The target is a ProQ/FINO family protein from Rhodoblastus acidophilus.

Target sequence: MNKTAKARCNAARDLLHAKWPTAFAGRGCSKKPLAIGITKQIMTELPEIGFHRLTAALSDYCSGPTYLRNVIEGAPRVGLDGRPCGVVSPDEASYAAQRLADWKTHRDAKSVERAAQ

Starting nanobody binder, numbered sequentially along the chain: QVQLQESGGGLVQAGGSLRLSCAVSGSNIRILRMDWYRQAPGKQRELVASLISGVLLDYADSVKGRFTITRDNAKNTVYLQMNSLKPEDTAVYYCHAGLYESEDSDDVEDYWGQGTQVTVSS

Predicted structure:
Amino acid sequence: MNKTAKARCNAARDLLHAKWPTAFAGRGCSKKPLAIGITKQIMTELPEIGFHRLTAALSDYCSGPTYLRNVIEGAPRVGLDGRPCGVVSPDEASYAAQRLADWKTHRDAKSVERAAQ
Amino acid sequence: QVQLQESGGGLVQAGGSLRLSCAVSGSNIRILRMDWYRQAPGKQRELVASLISGVLLDYADSVKGRFTITRDNAKNTVYLQMNSLKPEDTAVYYCHAGLYESEDSDDVEDYWGQGTQVTVSS
Repeated sequence: MNKTAKARCNAARDLLHAKWPTAFAGRGCSKKPLAIGITKQIMTELPEIGFHRLTAALSDYCSGPTYLRNVIEGAPRVGLDGRPCGVVSPDEASYAAQRLADWKTHRDAKSVERAAQ
Repeated sequence: QVQLQESGGGLVQAGGSLRLSCAVSGSNIRILRMDWYRQAPGKQRELVASLISGVLLDYADSVKGRFTITRDNAKNTVYLQMNSLKPEDTAVYYCHAGLYESEDSDDVEDYWGQGTQVTVSS
């Protein structure tokens, strides 16, 4: 993702955090798993954000370790009102654990490359 | 180029199940979401299920609790498990991907499969 695309994601994420602060944590903060169906609900309540901009921002929000480490079997998902809305399934937790492991592997490989320079 | 190929459609009795597959070929490093759409005769194409970044799910109300979107990273394949099928689920089902065109682009491109026919008889 280029710098311009990242800046647009950051701006959209800041908007989501400002509008629904109990659902969306700020950047760098620990993030609760989001409710299934939250994308459709956001598009209903904030259609001017646009579907592509929203899904890019949510993909960015959900891709980091501060989100993935909380996607644990049985963990409550949070709705836009900040209340529990569903739970993380075993399959969802398994996928998140794999994504987190891949992230750590990539980070460790990058550290080895820097040390060898 | 990303290419999407659906399979698994067919004729099934009401109350039955089918599993659709969407094989993704080409570079998928920038895929933002994978979706299933459907189009019944004489109707507009509608979103059925969406999988954002592999971890965030959304479903049309008409299929909630009956359909499940999943993925297999090893095979680079997205599935739509369709249970408790009804005649109104009869449609051509399309796999769709939203992705960045290139590493340096902030434009999202839409890619569609050819579609697979699902027919549910009463």

Every structure and effect reported here comes from computational prediction rather than measurement.

Q: In the model, does L57D/D104Y tighten or loosen the complex, with the starting binder as the reference?

A: It loosens the modelled complex. Binder L57, in CDR2, lay against target I36 and paired backbones with target G37, while D104, in CDR3, made a backbone hydrogen bond to target N2. The variant has no reliable pose. Aspartate may be a poor neighbour for greasy isoleucine, but either mutation could be responsible.

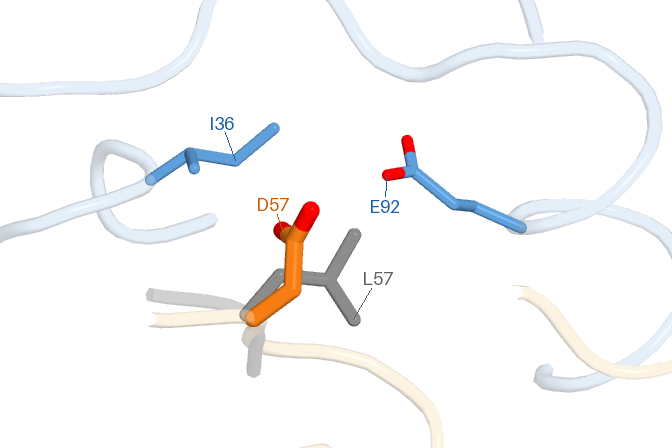
L57D near target I36 and E92, with the old side chain gray, the new one orange and target residues blue. These views use one predicted model apiece and draw its polar contacts as dashes; the description keeps to bonds found in a majority of the models.

Q: Is I52E/D58Q predicted to hurt or help binding?

A: It hurts, by prediction. In CDR2, binder I52 rested on target T39, T55 and S59, and D58 touched target G37 and hydrogen-bonded to the target's K40 backbone. The model cannot place the variant confidently. Burying a charge at 52 may be costly, though the change at 58 could also matter.

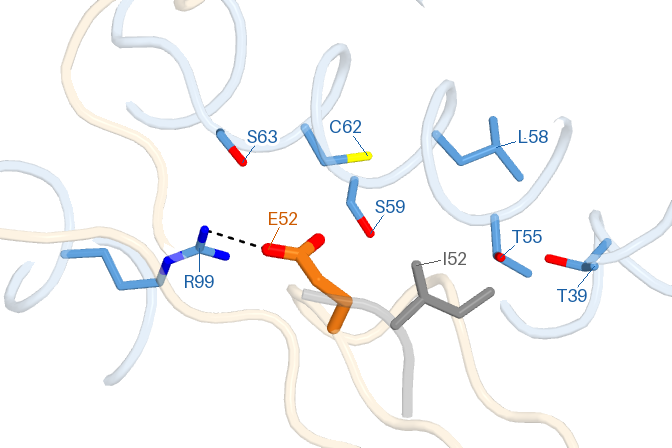
I52E with target T39, T55, L58 and S59.

Q: Would you expect the L56A variant to bind more tightly or more loosely than the reference?

A: More loosely, in the prediction. Binder L56 nestled among target L34, I38 and L58, and with alanine no dependable pose emerges. A lone methyl group probably leaves this hydrophobic pocket underfilled.

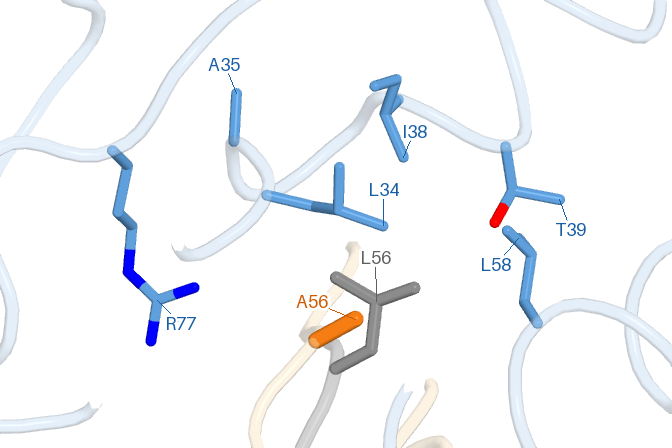
L56A with target L34, I38 and L58.

Q: Might L56P/L57I make this a weaker binder in the model?

A: Yes, a weaker predicted binder. The mutations replace both the leucine in the target's pocket and the one beside target I36, and the pose becomes uncertain. Proline at 56 could shorten the reach into the pocket and distort the backbone, but its effect is not separated from isoleucine's.

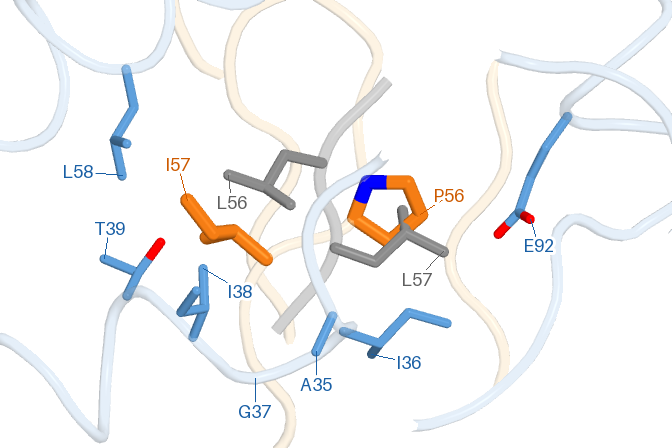
L56P/L57I laid onto the reference pose, near target I36, G37, I38 and L58.

Q: What do you predict R33L/G54Y/D104L does to complex formation?

A: It is probably disfavoured in the model. Binder R33, in CDR1, lay on target F51 and hydrogen-bonded to target H52 and T55. Binder G54 grazed target Y95, and D104 held target N2 through its backbone. No trustworthy pose remains. Leucine cannot make arginine's side-chain hydrogen bonds, and tyrosine may crowd position 54, but the cause is unresolved.

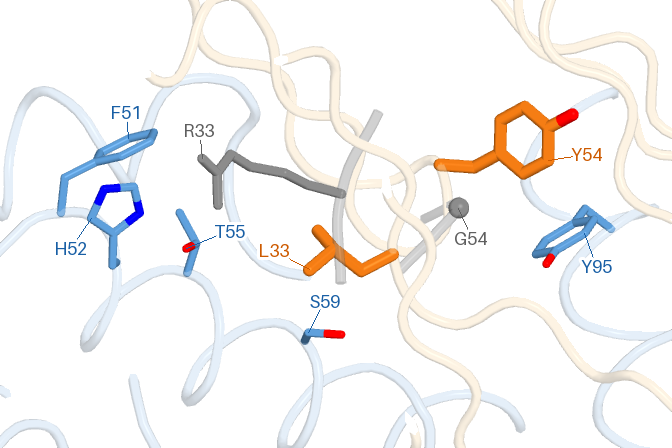
R33L and G54Y with target F51, H52, T55 and Y95.

Q: Could I52V/S53Y/D104H boost predicted binding?

A: Yes, predicted binding rises greatly, and this becomes the reference. Binder V52 meets target L58 and S59, where isoleucine met T39, T55 and S59. Binder Y53 trades serine's hydrogen bonds with target S59, S63 and R99 for packing against C62, S63 and R99. Binder H104 keeps the backbone bond to target N2.

Elsewhere, binder L32, L57 and Y100 gain contact with target S59, E92 and M1, respectively, while binder D106 loses its salt bridge to target R8. Better packing may explain the gain, but no single mutation can be credited.

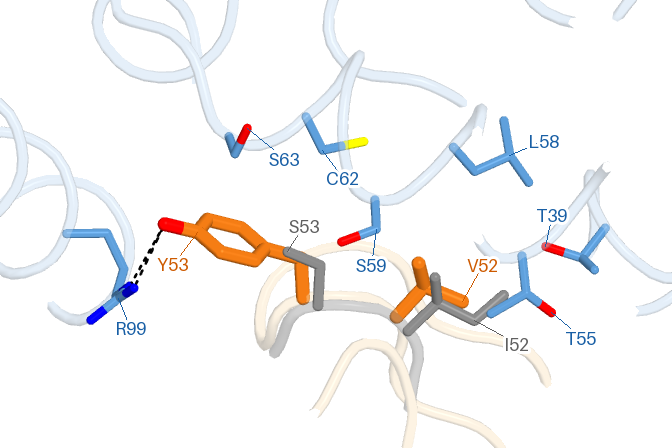
S53Y and I52V with target L58, S59, C62, S63 and R99.

Q: Does Y53A/D107E tighten or loosen the modelled complex?

A: It tightens the modelled complex, and both mutations carry forward. Binder A53 touches target S59 in place of the ring's broader contacts, so tyrosine is evidently not essential. In CDR3, E107 only brushes target R8, with which aspartate formed a salt bridge. Binder R71 gains a salt bridge to target D91. The smaller residue at 53 may let CDR2 settle better, though the contacts offer no clear explanation.

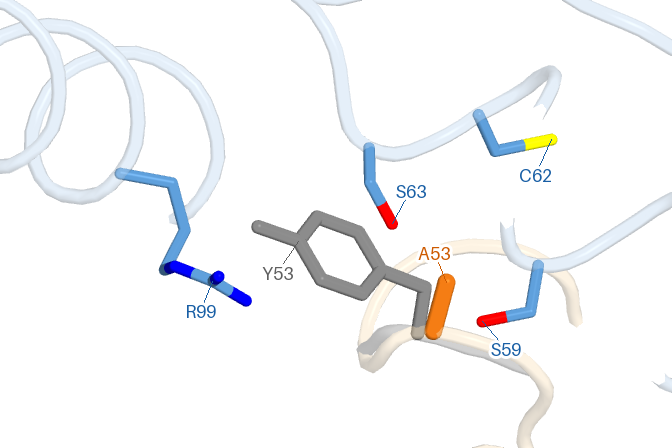
Y53A with target S59, C62, S63 and R99.

Q: Does L56F/Y100V hurt or help predicted binding?

A: It hurts predicted binding badly. Binder L56 fitted among target L34, I38, L58 and C62, and Y100, in CDR3, leaned on target M1. Neither replacement keeps a stable contact, and the binder's R71 salt bridge disappears. Phenylalanine may be too bulky for the pocket, although losing the ring at 100 could matter as much.

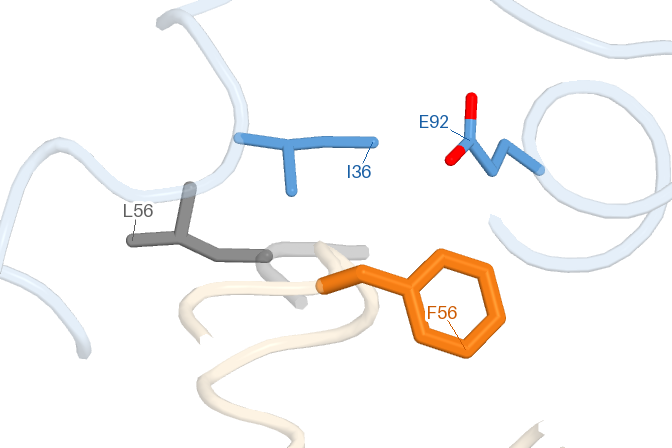
L56F with the reference binder laid onto the new pose, near target I36 and E92.

Q: Is the L57R/Y100F/S102E variant expected to bind more tightly or more loosely than the reference?

A: More loosely, in the prediction. Binder R57 keeps the backbone pairing with target G37 and adds a salt bridge to target E92, but gives up packing on I36. Binder F100 reaches target A5 and A56 as well as M1, and E102 bonds to the M1 backbone that serine merely skimmed. Meanwhile binder L56 loses target L58, and R71 loses target D91. The new contacts apparently do not repay these losses.

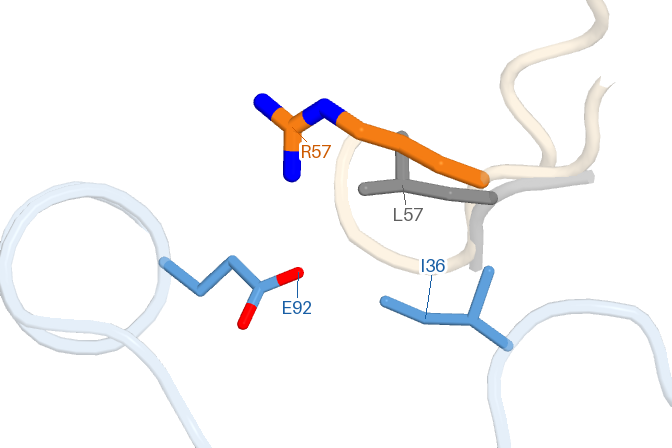
L57R with target I36 and E92.

Q: Would L57P make this a weaker binder in the model?

A: Not weaker; it is predicted to be stronger and becomes the reference. Like leucine, binder P57 packs against target I36 and E92 and keeps the backbone bond with G37, presumably through its carbonyl, since proline has no amide hydrogen. Binder V55 gains a backbone bond to target R77, and framework T70 meets target D91, though some contacts fade, including binder D61's salt bridge to target K40. Proline may stiffen CDR2 in a suitable shape while preserving nonpolar contact.

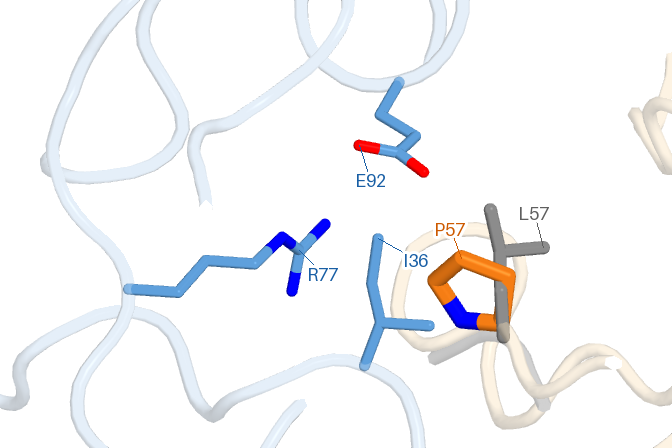
L57P with target I36, R77 and E92.

Q: How do you predict R30G/Y100T/D106G affects complex formation?

A: It is predicted to be strongly disfavoured. Binder R30, in CDR1, formed a salt bridge with target D60, which glycine cannot do. Binder T100 touches target A56 instead of M1, and G106 loses the backbone bond to target R8. Binder L32 also leaves target T55, A56 and S59. Two new glycines may make the loops too flexible, but the mutations share the blame.

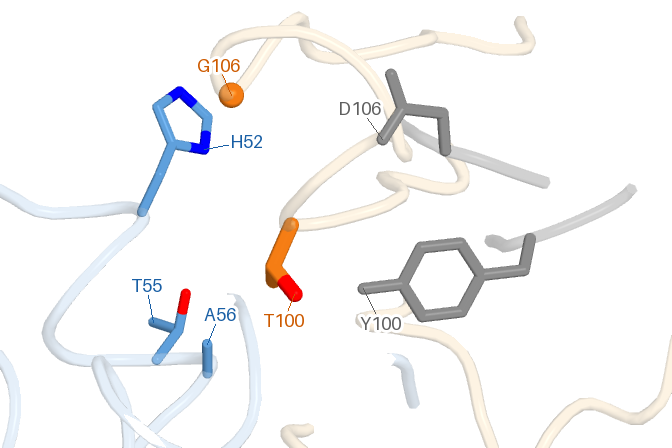
Y100T and D106G with the reference binder laid onto the new pose, near target H52, T55 and A56.

Q: Could V55L/Y100I boost predicted binding?

A: No, predicted binding falls sharply. Binder V55 sat against target Y67, Y95 and A96 and bonded to R77 through its backbone, while Y100 covered target M1. The variant finds no convincing pose. Leucine may overfill valine's space, or isoleucine may be a poor substitute for the aromatic ring.

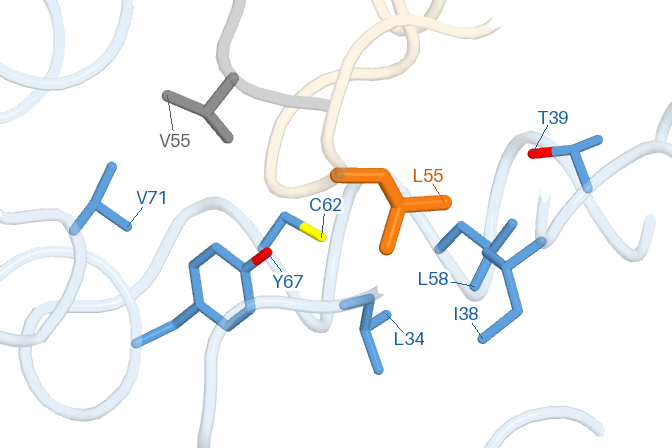
V55L laid onto the reference pose, near target C62, Y67 and V71.

Q: In the model, does R33L alone tighten or loosen the complex?

A: It greatly loosens the modelled complex. Binder R33 packed against target F51 and T55 and hydrogen-bonded to T55, whereas leucine makes no lasting contact. Binder P57, T70 and D110 lose contacts too. This suggests that arginine's long chain and polar tip help position the whole binder.

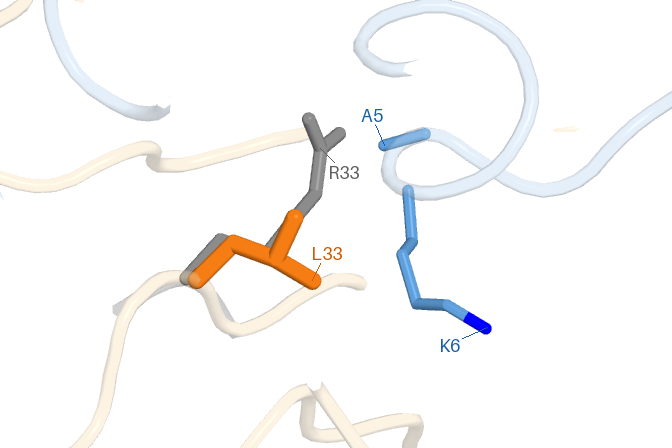
R33L with the reference binder laid onto the new pose, near target A5 and K6.

Q: Is A53G/S105D predicted to hurt or help binding?

A: It hurts considerably, by prediction. Binder A53 now rests on target C62, and glycine exchanges that contact for a backbone bond to target R99. In CDR3, D105 moves to target T4 and R8, abandoning serine's backbone pairing with N2. Binder V55 and P57 lose target R77 and E92, respectively, despite some new CDR2 packing. Either a more flexible CDR2 or a displaced CDR3 could account for the drop.

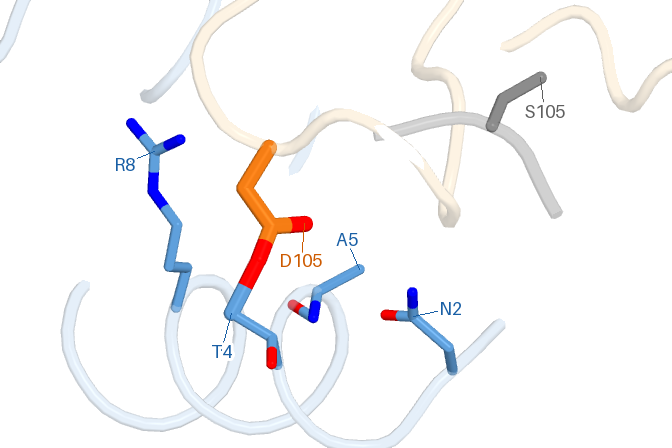
S105D with the reference binder laid onto the new pose, near target N2, T4 and R8.

Q: Would you expect G54T/Y100S/D110E to bind more tightly or more loosely than the reference?

A: Much more loosely, in the prediction. Binder T54 gains a hydrogen bond to target R99, and E110 keeps aspartate's bond to target H52 while shifting its packing to F51. However, binder S100 loses target M1, and V55 loses target R77 and Y95. Threonine may disturb the CDR2 turn, and this is another large drop that accompanies removal of the ring at 100.

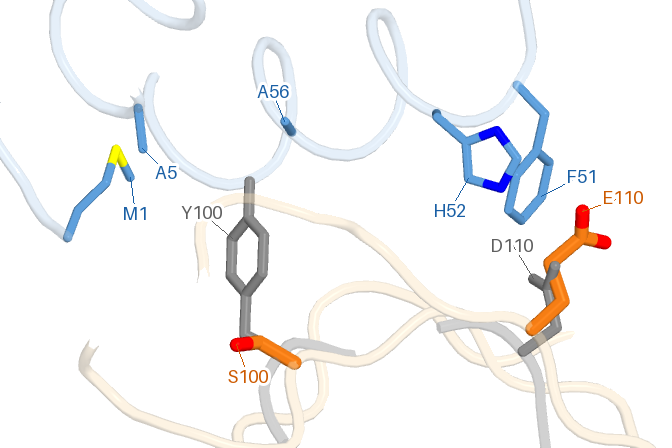
D110E and Y100S with target M1, F51 and H52.

Q: Might R33P make this a weaker binder in the model?

A: Yes, a much weaker predicted binder. The hold of binder R33 on target F51 and T55 gives way to an uncertain pose. Proline lacks arginine's reach and hydrogen-bonding tip, and it may also strain the backbone here.

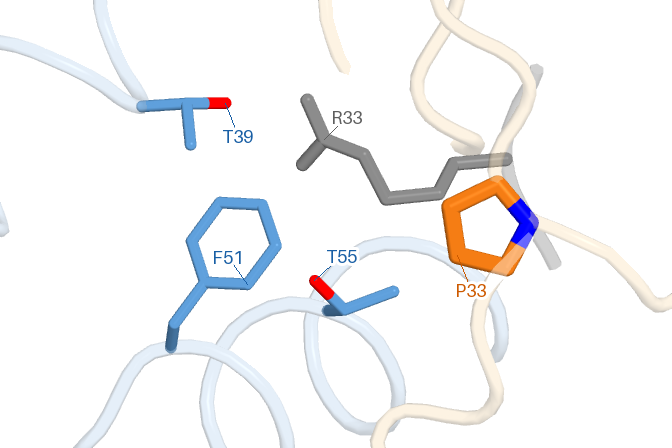
R33P laid onto the reference pose, near target T39, F51 and T55.

Q: What do you predict for complex formation with Y59F/Y100F?

A: It is predicted to be essentially unaffected, so the reference stays. Binder F59 makes a backbone bond to target K40, where tyrosine touched target I36. Binder F100 keeps target M1 and adds A5. Both hydroxyls appear dispensable when the rings remain.

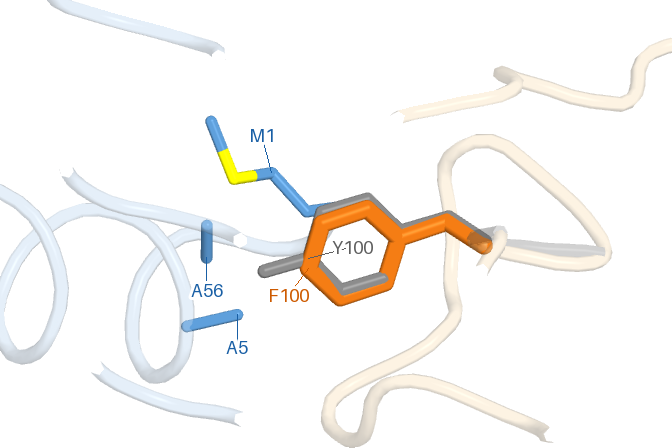
Y100F with target M1, A5 and A56.

Q: Could S105V/E107Q boost predicted binding?

A: No, predicted binding declines. In the reference, binder E107 forms a salt bridge with target R8, and neutral glutamine makes no steady contact. Binder V105 retains a backbone bond to target N2, but E103 loses its pairing with target M1. The missing charge is a plausible cause, although valine may also unsettle the loop.

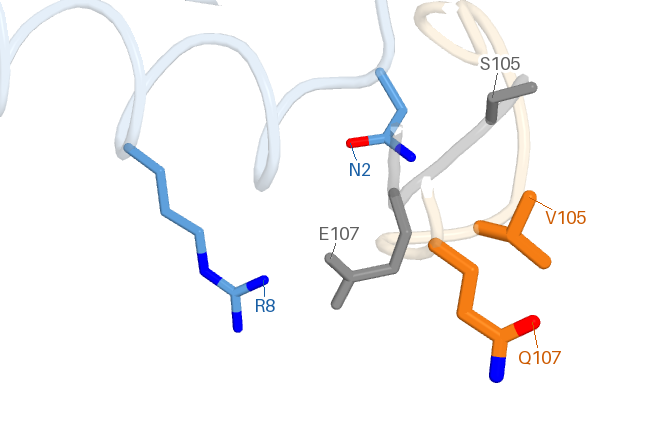
S105V and E107Q with target N2 and R8.

Q: Does R33L/S105N tighten or loosen the modelled complex?

A: It loosens the modelled complex. This time binder L33 packs against target F51 and T55, but without arginine's hydrogen bond. Binder N105 scarcely reaches target N2, and E103 and H104 lose backbone bonds to target M1 and N2. Packing alone seems insufficient at 33. The contacts do not explain why the drop is milder than with R33L alone.

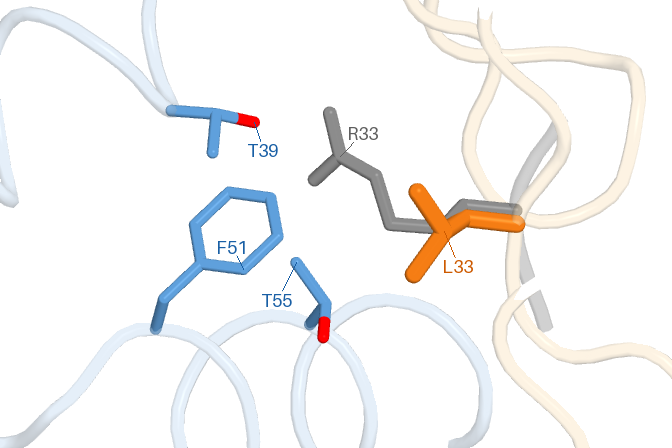
R33L with target T39, F51 and T55.

The best design overall carries I52V/S53A/L57P/D104H/D107E. It has a confidently modelled interface and is predicted to bind far better than the starting nanobody.

Final sequence: QVQLQESGGGLVQAGGSLRLSCAVSGSNIRILRMDWYRQAPGKQRELVASLVAGVLPDYADSVKGRFTITRDNAKNTVYLQMNSLKPEDTAVYYCHAGLYESEHSDEVEDYWGQGTQVTVSS

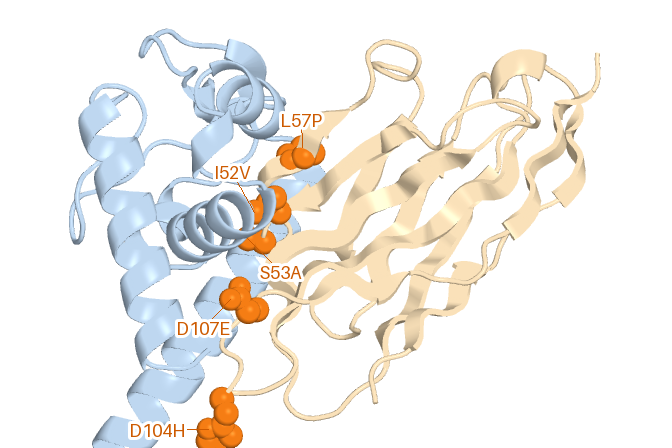
The whole final complex, with the target pale blue, the binder pale orange and side chains that differ from the start as orange spheres.

The predictions favor a CDR2 of compact, nonpolar side chains. On the binder, that means leucine at 56 for the pocket around target L34 and I38, and proline at 57 beside target I36 and G37. Valine at 52, alanine at 53 and valine at 55 also suit this surface, though they were never tested singly.

In CDR1, the predictions favor arginine at 33 against target F51 and T55, with binder R30 pairing with target D60. In CDR3, they favor an aromatic ring at 100 on target M1, backbone bonds from residues 102 to 105 along target M1 and N2, and an acidic residue at 107 near target R8.

The clearest changes to avoid are alanine at binder position 56 and leucine or proline at 33. Combined mutations also caution against charges at 52 or 57, enlarging 54 to 56, adding glycines to the loops, replacing S105 and removing the ring at 100.